Tuning a nanobody against a bacterial glycosyltransferase domain

The target is a bacterial glycosyltransferase 2-like domain-containing protein, and the binder is a 120-residue nanobody. Every structure here is model-generated, and every binding effect is a prediction, not a measurement.

Target sequence: MWLRDTQLDQGKPEMRVSIVTISYNQARFLEQAIRSVINQDYPDIEYIVVDPGSTDGSRGIIEKYQNRIDKIIFDPDEGPADGLNKGFAHATGDIFGFINADIIYYLER

Starting nanobody: DVQLVESGGGLVQPGGSLRLSCAASGDVSRINMVGWYRQAPGKQRELVATIKSDGSINYADSVKGRFTISRDNAKNTVYLQMNSLRPEDTAVYYCNALYEISRRVYQPYWGQGTLVTVSS

Computed backbone of the complex, before any changes:
Amino acid sequence: MWLRDTQLDQGKPEMRVSIVTISYNQARFLEQAIRSVINQDYPDIEYIVVDPGSTDGSRGIIEKYQNRIDKIIFDPDEGPADGLNKGFAHATGDIFGFINADIIYYLER
Amino acid sequence: DVQLVESGGGLVQPGGSLRLSCAASGDVSRINMVGWYRQAPGKQRELVATIKSDGSINYADSVKGRFTISRDNAKNTVYLQMNSLRPEDTAVYYCNALYEISRRVYQPYWGQGTLVTVSS
């Protein structure tokens, strides 16, 4: 995993990695995305989840994993690029990444 | 910011009761939701109960009918009344608050945890 290579760089301060997950009415895929982030073994991850108004149980999934999420954004958005922008606007990390729950939804458009 | 302090944990026999307290201080007006989570040895932390600012309540299936979450706004305190306790309820119980850091942006805050042991 790319994060392990960063951990092997002895003598440098640890860099904070900010990861954003966006999701809209993709509860099944949301849990998969969250698990893929929280199972990373990198020690300094800031995890931000963006849910612009799901009604499909996604909020319950976010509550279930709340102990592993640093920030949660419920602001409505105008699609995945806007959701990512809102997530990253609140990111404090040195390196940014994302893992999206609703990538399949947007790609099928 | 906000601080959360849990209390009320201890050793109790099966079938017994405990009341946990989560006292909030700091900017408590920005708290959107308070929840209780628990972590048994060797297990993942799991949701127990939540109470939202609008008063809506949710319970995990494993505690429905036995546990009651409530709040006292005058004391900025949320309670978890735990009745009919079983050995499988043994865990560290954590209070959580979902704190609004800016409009519609929330950050979870956690207490230090309080140990509940249910044993003969």

Residues are numbered sequentially along each chain, not by an antibody scheme.

The starting design lays CDR3 along a target strand and the loop that follows it. Binder R104 and Y106 form backbone hydrogen bonds with target F74 and I72, while binder I101 rests against target K71 and binder V105 against target I73 and H90. Nearby, binder M33 and Y37 meet the target's helical E63, binder N96 and L98 meet Q66, and binder R45 and W110 lean on N67.

Each variant is built on, and compared with, the best design so far, called the incumbent. All substitutions are in the binder.

Variant 1. P108, in CDR3, lightly brushes target Q66, I69 and D70. Is P108F predicted to be deleterious to binding? Result: Yes, severely. The variant cannot be placed reliably on the target, so its contacts are unknown. Phenylalanine may be too bulky here, and it gives up the backbone restraint that proline provides.

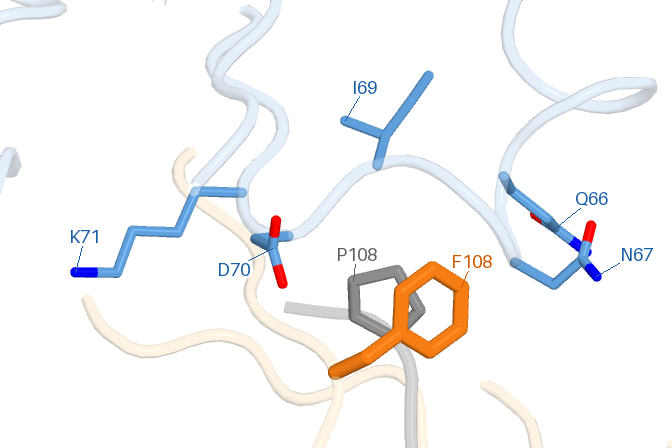
P108F near target Q66, I69 and D70, with the old side chain gray, the new one orange and target residues blue. Only one of the repeated predictions is pictured each time, with dashes for its possible hydrogen bonds; a bond that most other predictions lack is treated as absent in the text.

Variant 2. In CDR3, S102 grazes target H90, while Y106 pairs with the backbone of target I72 and lies against F74. Is the S102G/Y106F variant predicted to be the better binder? Result: No, it is predicted to be worse. No dependable binding geometry emerges. Glycine could loosen the loop, or the tyrosine hydroxyl could matter, but the pair does not separate these possibilities.

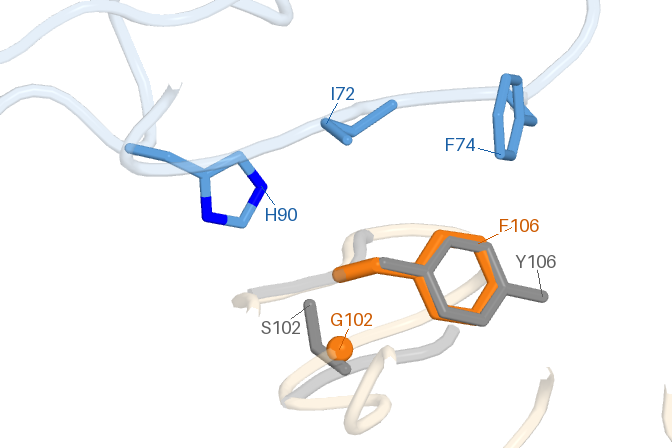
S102G and Y106F beside target I72, F74 and H90.

Variant 3. CDR3's V105 nestles against target I73 and H90. True or false: V105I would boost predicted affinity. Result: False; predicted affinity drops sharply. The binder's placement becomes uncertain. Isoleucine adds only one carbon, which suggests a snug site where extra bulk could disturb the backbone pairing on either side.

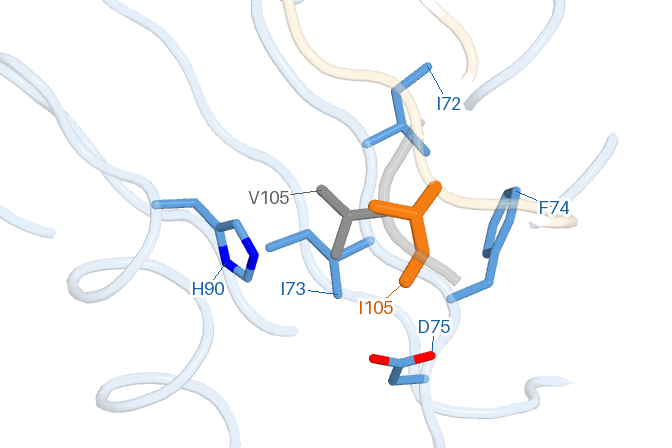
V105I among target I72, I73, F74 and H90.

Variant 4. Y106 contacts target I72 and F74, and its CDR3 neighbor Q107 skims target D70 and K71. Does Y106V with Q107D improve modelled binding, or is it a liability? Result: It's a major liability. There is no trustworthy complex to inspect. Valine removes the ring that lay against F74, and aspartate brings a negative charge near D70; either could contribute.

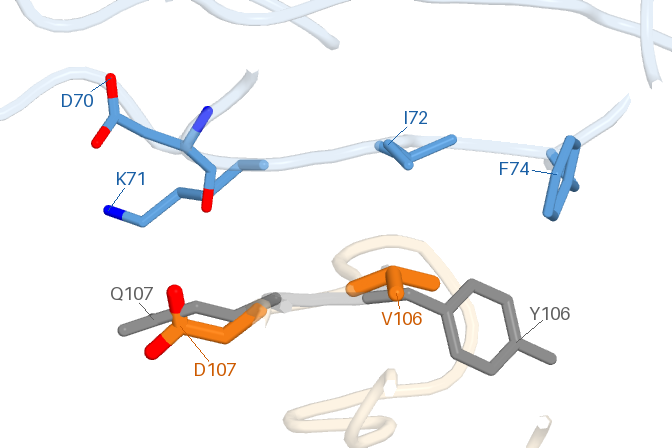
Y106V and Q107D laid onto the earlier design's pose, with target D70, K71, I72 and F74.

Variant 5. Q107 has only glancing contact with target D70 and K71. Would Q107R be expected to disrupt binding? Result: Yes, predicted binding is weaker. The variant finds no convincing position on the target. Arginine might in principle pair with D70, but its length and its charge near K71 may count against it.

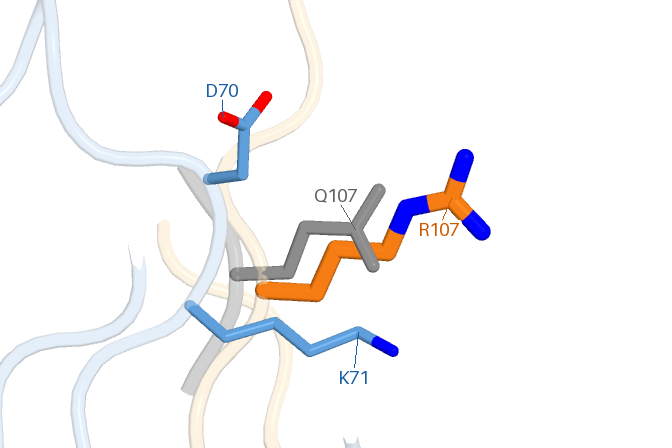
Q107R next to target D70 and K71.

Variant 6. M33, in CDR1, rests on target E63. R104, in CDR3, bonds to the backbone of target F74, lies against D75 and P76, and forms a salt bridge with D75. Suppose someone swapped in M33Q and R104G. Would that be an upgrade for predicted binding? Result: Yes, an upgrade, and this variant becomes the incumbent. Q33 hydrogen-bonds to target R59, while G104 keeps only the backbone bond. A polar amide plausibly suits this charged helix better than methionine, though neither substitution is tested alone.

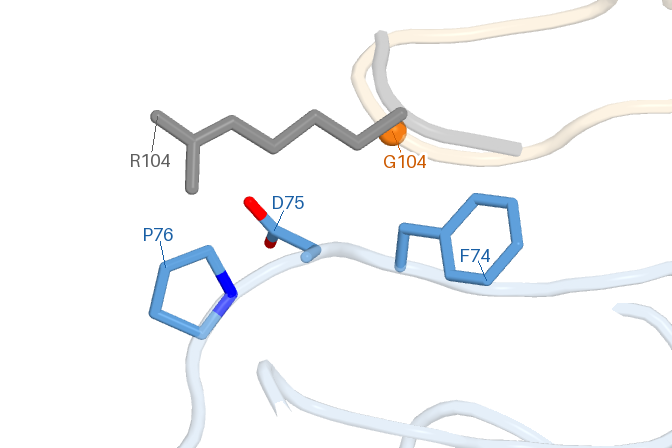
R104G alongside target F74, D75 and P76.

Variant 7. G104 and Y106 hold the backbone of target F74 and I72, with the tyrosine also resting on F74. Is G104I with Y106M predicted to be deleterious? Result: Yes, strongly. The modelled arrangement is too uncertain to read. A branched hydrophobic residue may sit poorly near target D75, and methionine may be a poor stand-in for a flat ring.

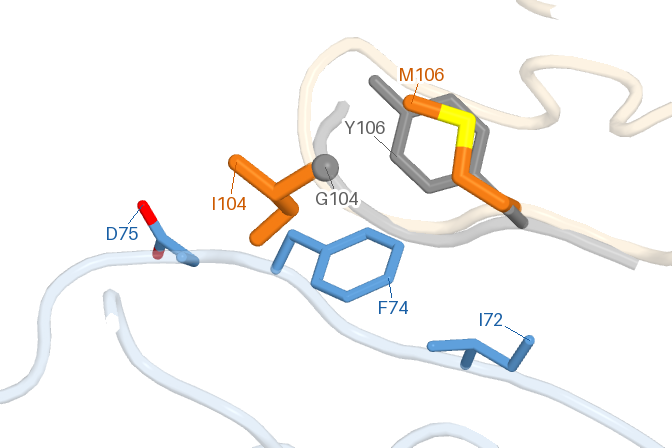
G104I and Y106M near target I72, F74 and D75.

Variant 8. Y106 sits against target F74 and bonds to I72, while P108 just reaches target Q66, I69, D70 and I72. Is the Y106L/P108D variant predicted to be the better binder? Result: No, it is predicted to be far worse. No reliable docking is found. The pair removes both an aromatic ring and a rigid proline and puts an acid near D70, so the blame cannot be assigned.

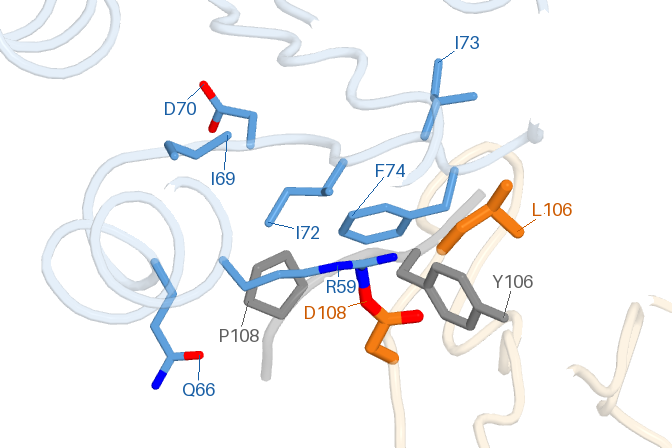
Y106L and P108D with target Q66, D70, I72 and F74.

Variant 9. L98, early in CDR3, leans on target Q66, which P108 also brushes. True or false: L98I with P108A would boost predicted affinity. Result: False; predicted affinity falls steeply. How the variant sits is unresolved. Isoleucine moves the branch point toward the backbone and alanine relaxes the chain, so these modest changes may reshape the base of the loop.

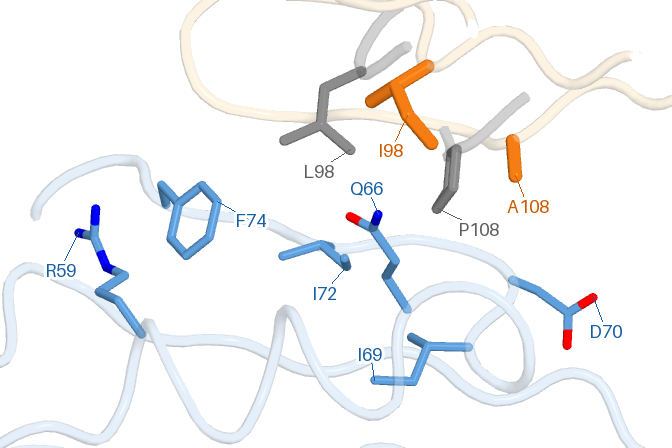
L98I and P108A around target Q66, I69, D70 and I72.

Variant 10. CDR3's R103 makes slight contact with target D75, and P108 lies at the fringe of target Q66, I69, D70 and I72. Does R103D with P108D improve modelled binding, or is it a liability? Result: It's a serious liability. The complex cannot be modelled with confidence. Each new aspartate would lie near a target aspartate, making repulsion plausible, though losing the proline might be enough.

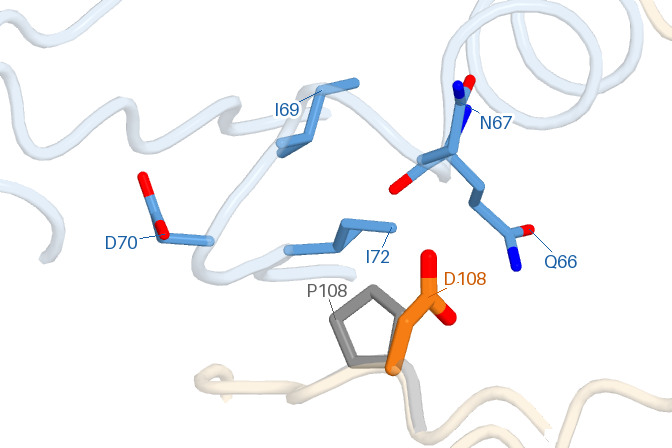
P108D laid onto the earlier design's pose, near target Q66, I69, D70 and I72.

Variant 11. N32, in CDR1, only grazes target R59. Would N32D be expected to disrupt binding? Result: No, predicted binding looks essentially undisturbed, and the incumbent stays. D32 grazes R59 just as the asparagine does. Opposite charges look attractive on paper, but no salt bridge appears, perhaps because the contact is too peripheral.

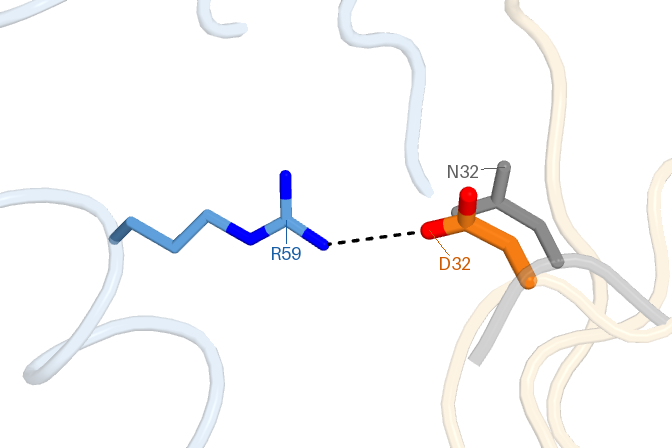
N32D beside target R59.

Variant 12. In CDR3, L98 presses on target Q66 and I101 on target K71. Suppose someone swapped in L98A and I101V. Would that be an upgrade for predicted binding? Result: No, a large downgrade. The binder has no well-defined placement. Both substitutions trim hydrophobic side chains, which probably leaves less surface to cover the nonpolar stems of those target residues.

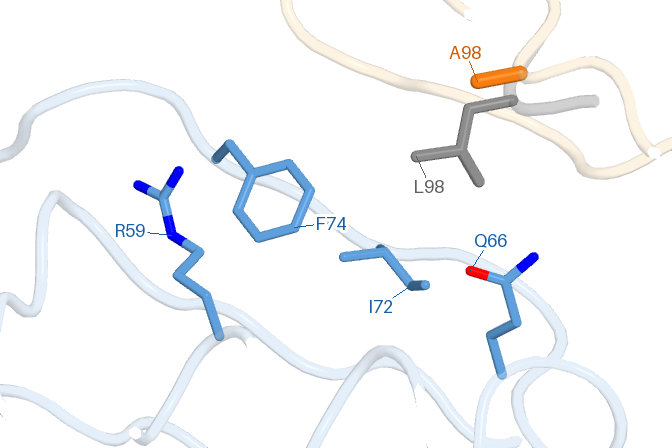
L98A with target R59, Q66, I72 and F74.

Variant 13. Q107 skims target D70 and K71, and P108 brushes target Q66, I69, D70 and I72. Is Q107N with P108H predicted to be deleterious? Result: Yes, it is. The resulting pose is doubtful, so contacts offer no explanation. Proline's loss is again a suspect, although shortening the glutamine may also matter.

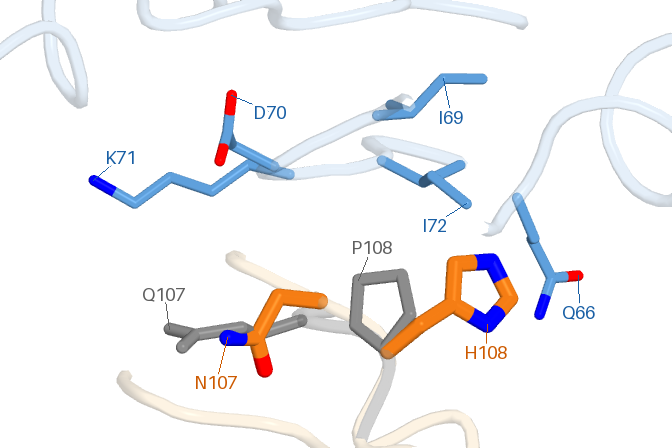
Q107N and P108H laid onto the earlier design's pose, by target Q66, D70, K71 and I72.

Variant 14. K52, in CDR2, lies close to the similarly charged target R59, and G104 contributes only its backbone bond to target F74. Is the K52R/G104R variant predicted to be the better binder? Result: Yes, it is predicted to be better and becomes the incumbent. R52 remains near R59 but now lies against it and forms a salt bridge with target E63. The restored R104 again covers target D75 and P76. Elsewhere, binder N32 gains a hydrogen bond to R59, binder Y37 meets Q66, and binder L47 meets E63. Arginine's broad, charged tip seems to suit the helix, but the two substitutions share the credit.

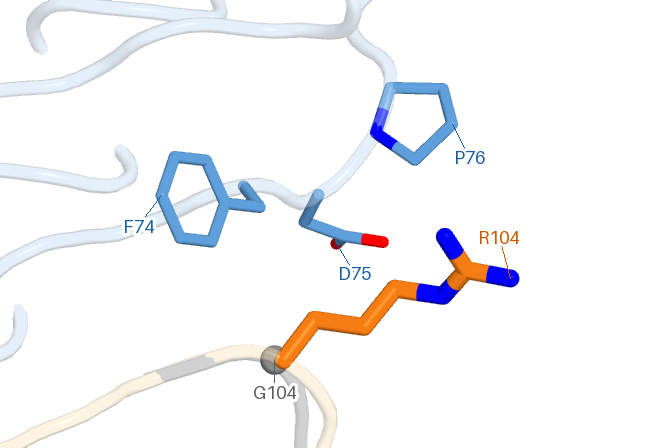
G104R against target F74, D75 and P76.

Variant 15. R104 bonds to target F74 and rests on D75 and P76, while Q107 lightly touches target D70 and K71. True or false: R104G with Q107R would boost predicted affinity. Result: False; predicted affinity goes down a great deal. G104 keeps the backbone bond but loses D75 and P76, and R107 merely brushes D70. Q107R is unfavorable alone in variant 5, whereas R104G is part of the gain in variant 6, so the glycine need not be the main cause.

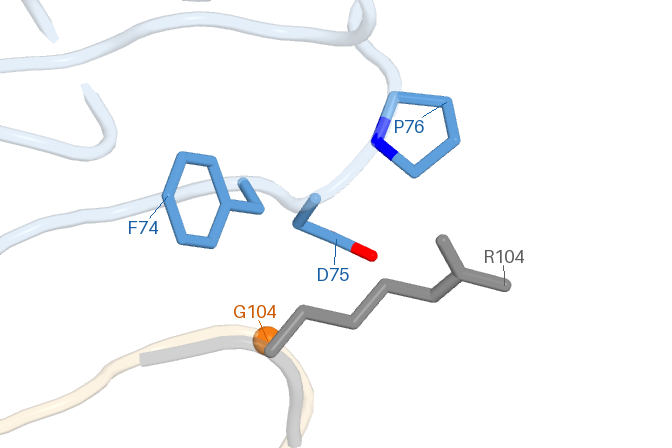
R104G near target F74, D75 and P76.

Variant 16. In the incumbent, P108 sits firmly against target Q66. Does P108A improve modelled binding, or is it a liability? Result: It's a large liability. A108 only grazes Q66 and D70. With both small alanine and large phenylalanine failing as single substitutions, the likely requirement is proline's particular shape and rigidity.

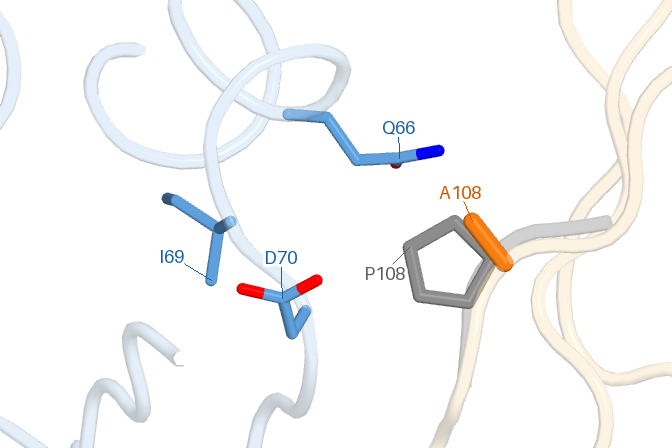
P108A with target Q66, I69 and D70.

Variant 17. N96, at the base of CDR3, hydrogen-bonds to target Q66. Would N96S be expected to disrupt binding? Result: No, it enhances predicted binding, and the variant becomes the incumbent. S96 keeps the bond. Binder Y37 gains a hydrogen bond to Q66, binder W110 settles against Q66, and binder Q33 trades a hydrogen bond with Q66 for one with E63. The smaller serine probably gives Q66 room to fit among its neighbors.

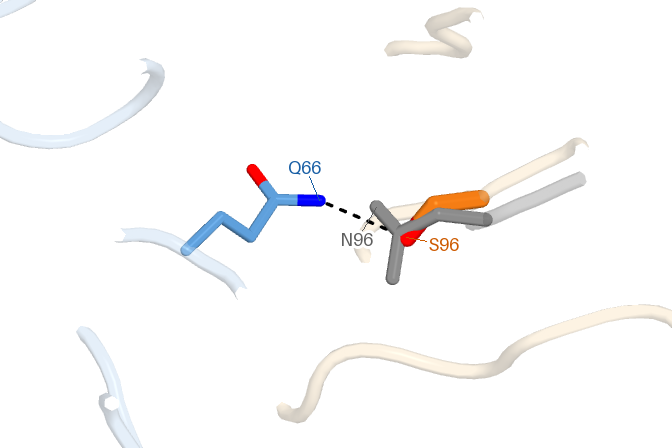
N96S beside target Q66.

That incumbent is the best design overall. It differs from the start by M33Q, K52R and N96S, and is predicted to bind far better, with a confidently modelled interface.

Final nanobody: DVQLVESGGGLVQPGGSLRLSCAASGDVSRINQVGWYRQAPGKQRELVATIRSDGSINYADSVKGRFTISRDNAKNTVYLQMNSLRPEDTAVYYCSALYEISRRVYQPYWGQGTLVTVSS

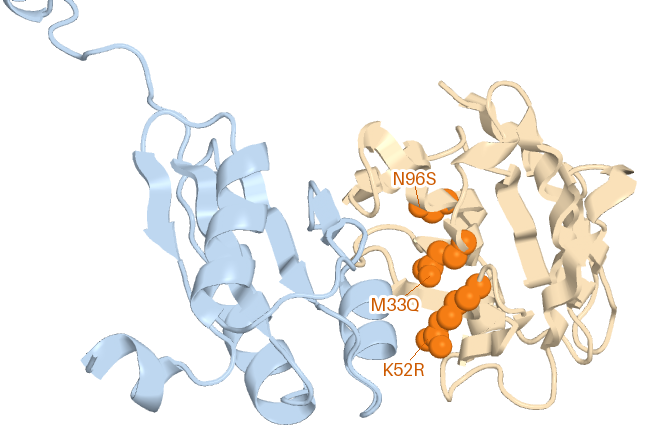
The final complex, with the target pale blue, the binder pale orange and side chains that differ from the start as orange spheres.

So what does this target want? Along its strand, the predictions favor the original CDR3. Binder R104 and Y106 supply the backbone pairing, and the arginine also forms a salt bridge with target D75 in the final model. Valine at 105 fits against target I73 and H90, and proline at 108 meets Q66. Tyrosine at 106 and full-sized hydrophobic residues at 98 and 101 look worth keeping, although these are only changed in pairs.

At the target's R59, E63 and Q66, the predictions favor polar side chains on the binder. Q33 hydrogen-bonds to R59 and E63, while R52 forms a salt bridge with E63, supported by hydrogen bonds from binder T50 and N58. A small serine at 96 joins binder Y37, L98 and W110 around Q66.

The predictions argue against replacing P108, enlarging V105 or putting arginine at 107, and more tentatively against CDR3 acids near target D70 and D75. Even a residue that scarcely meets the target may be shaping the loop that does.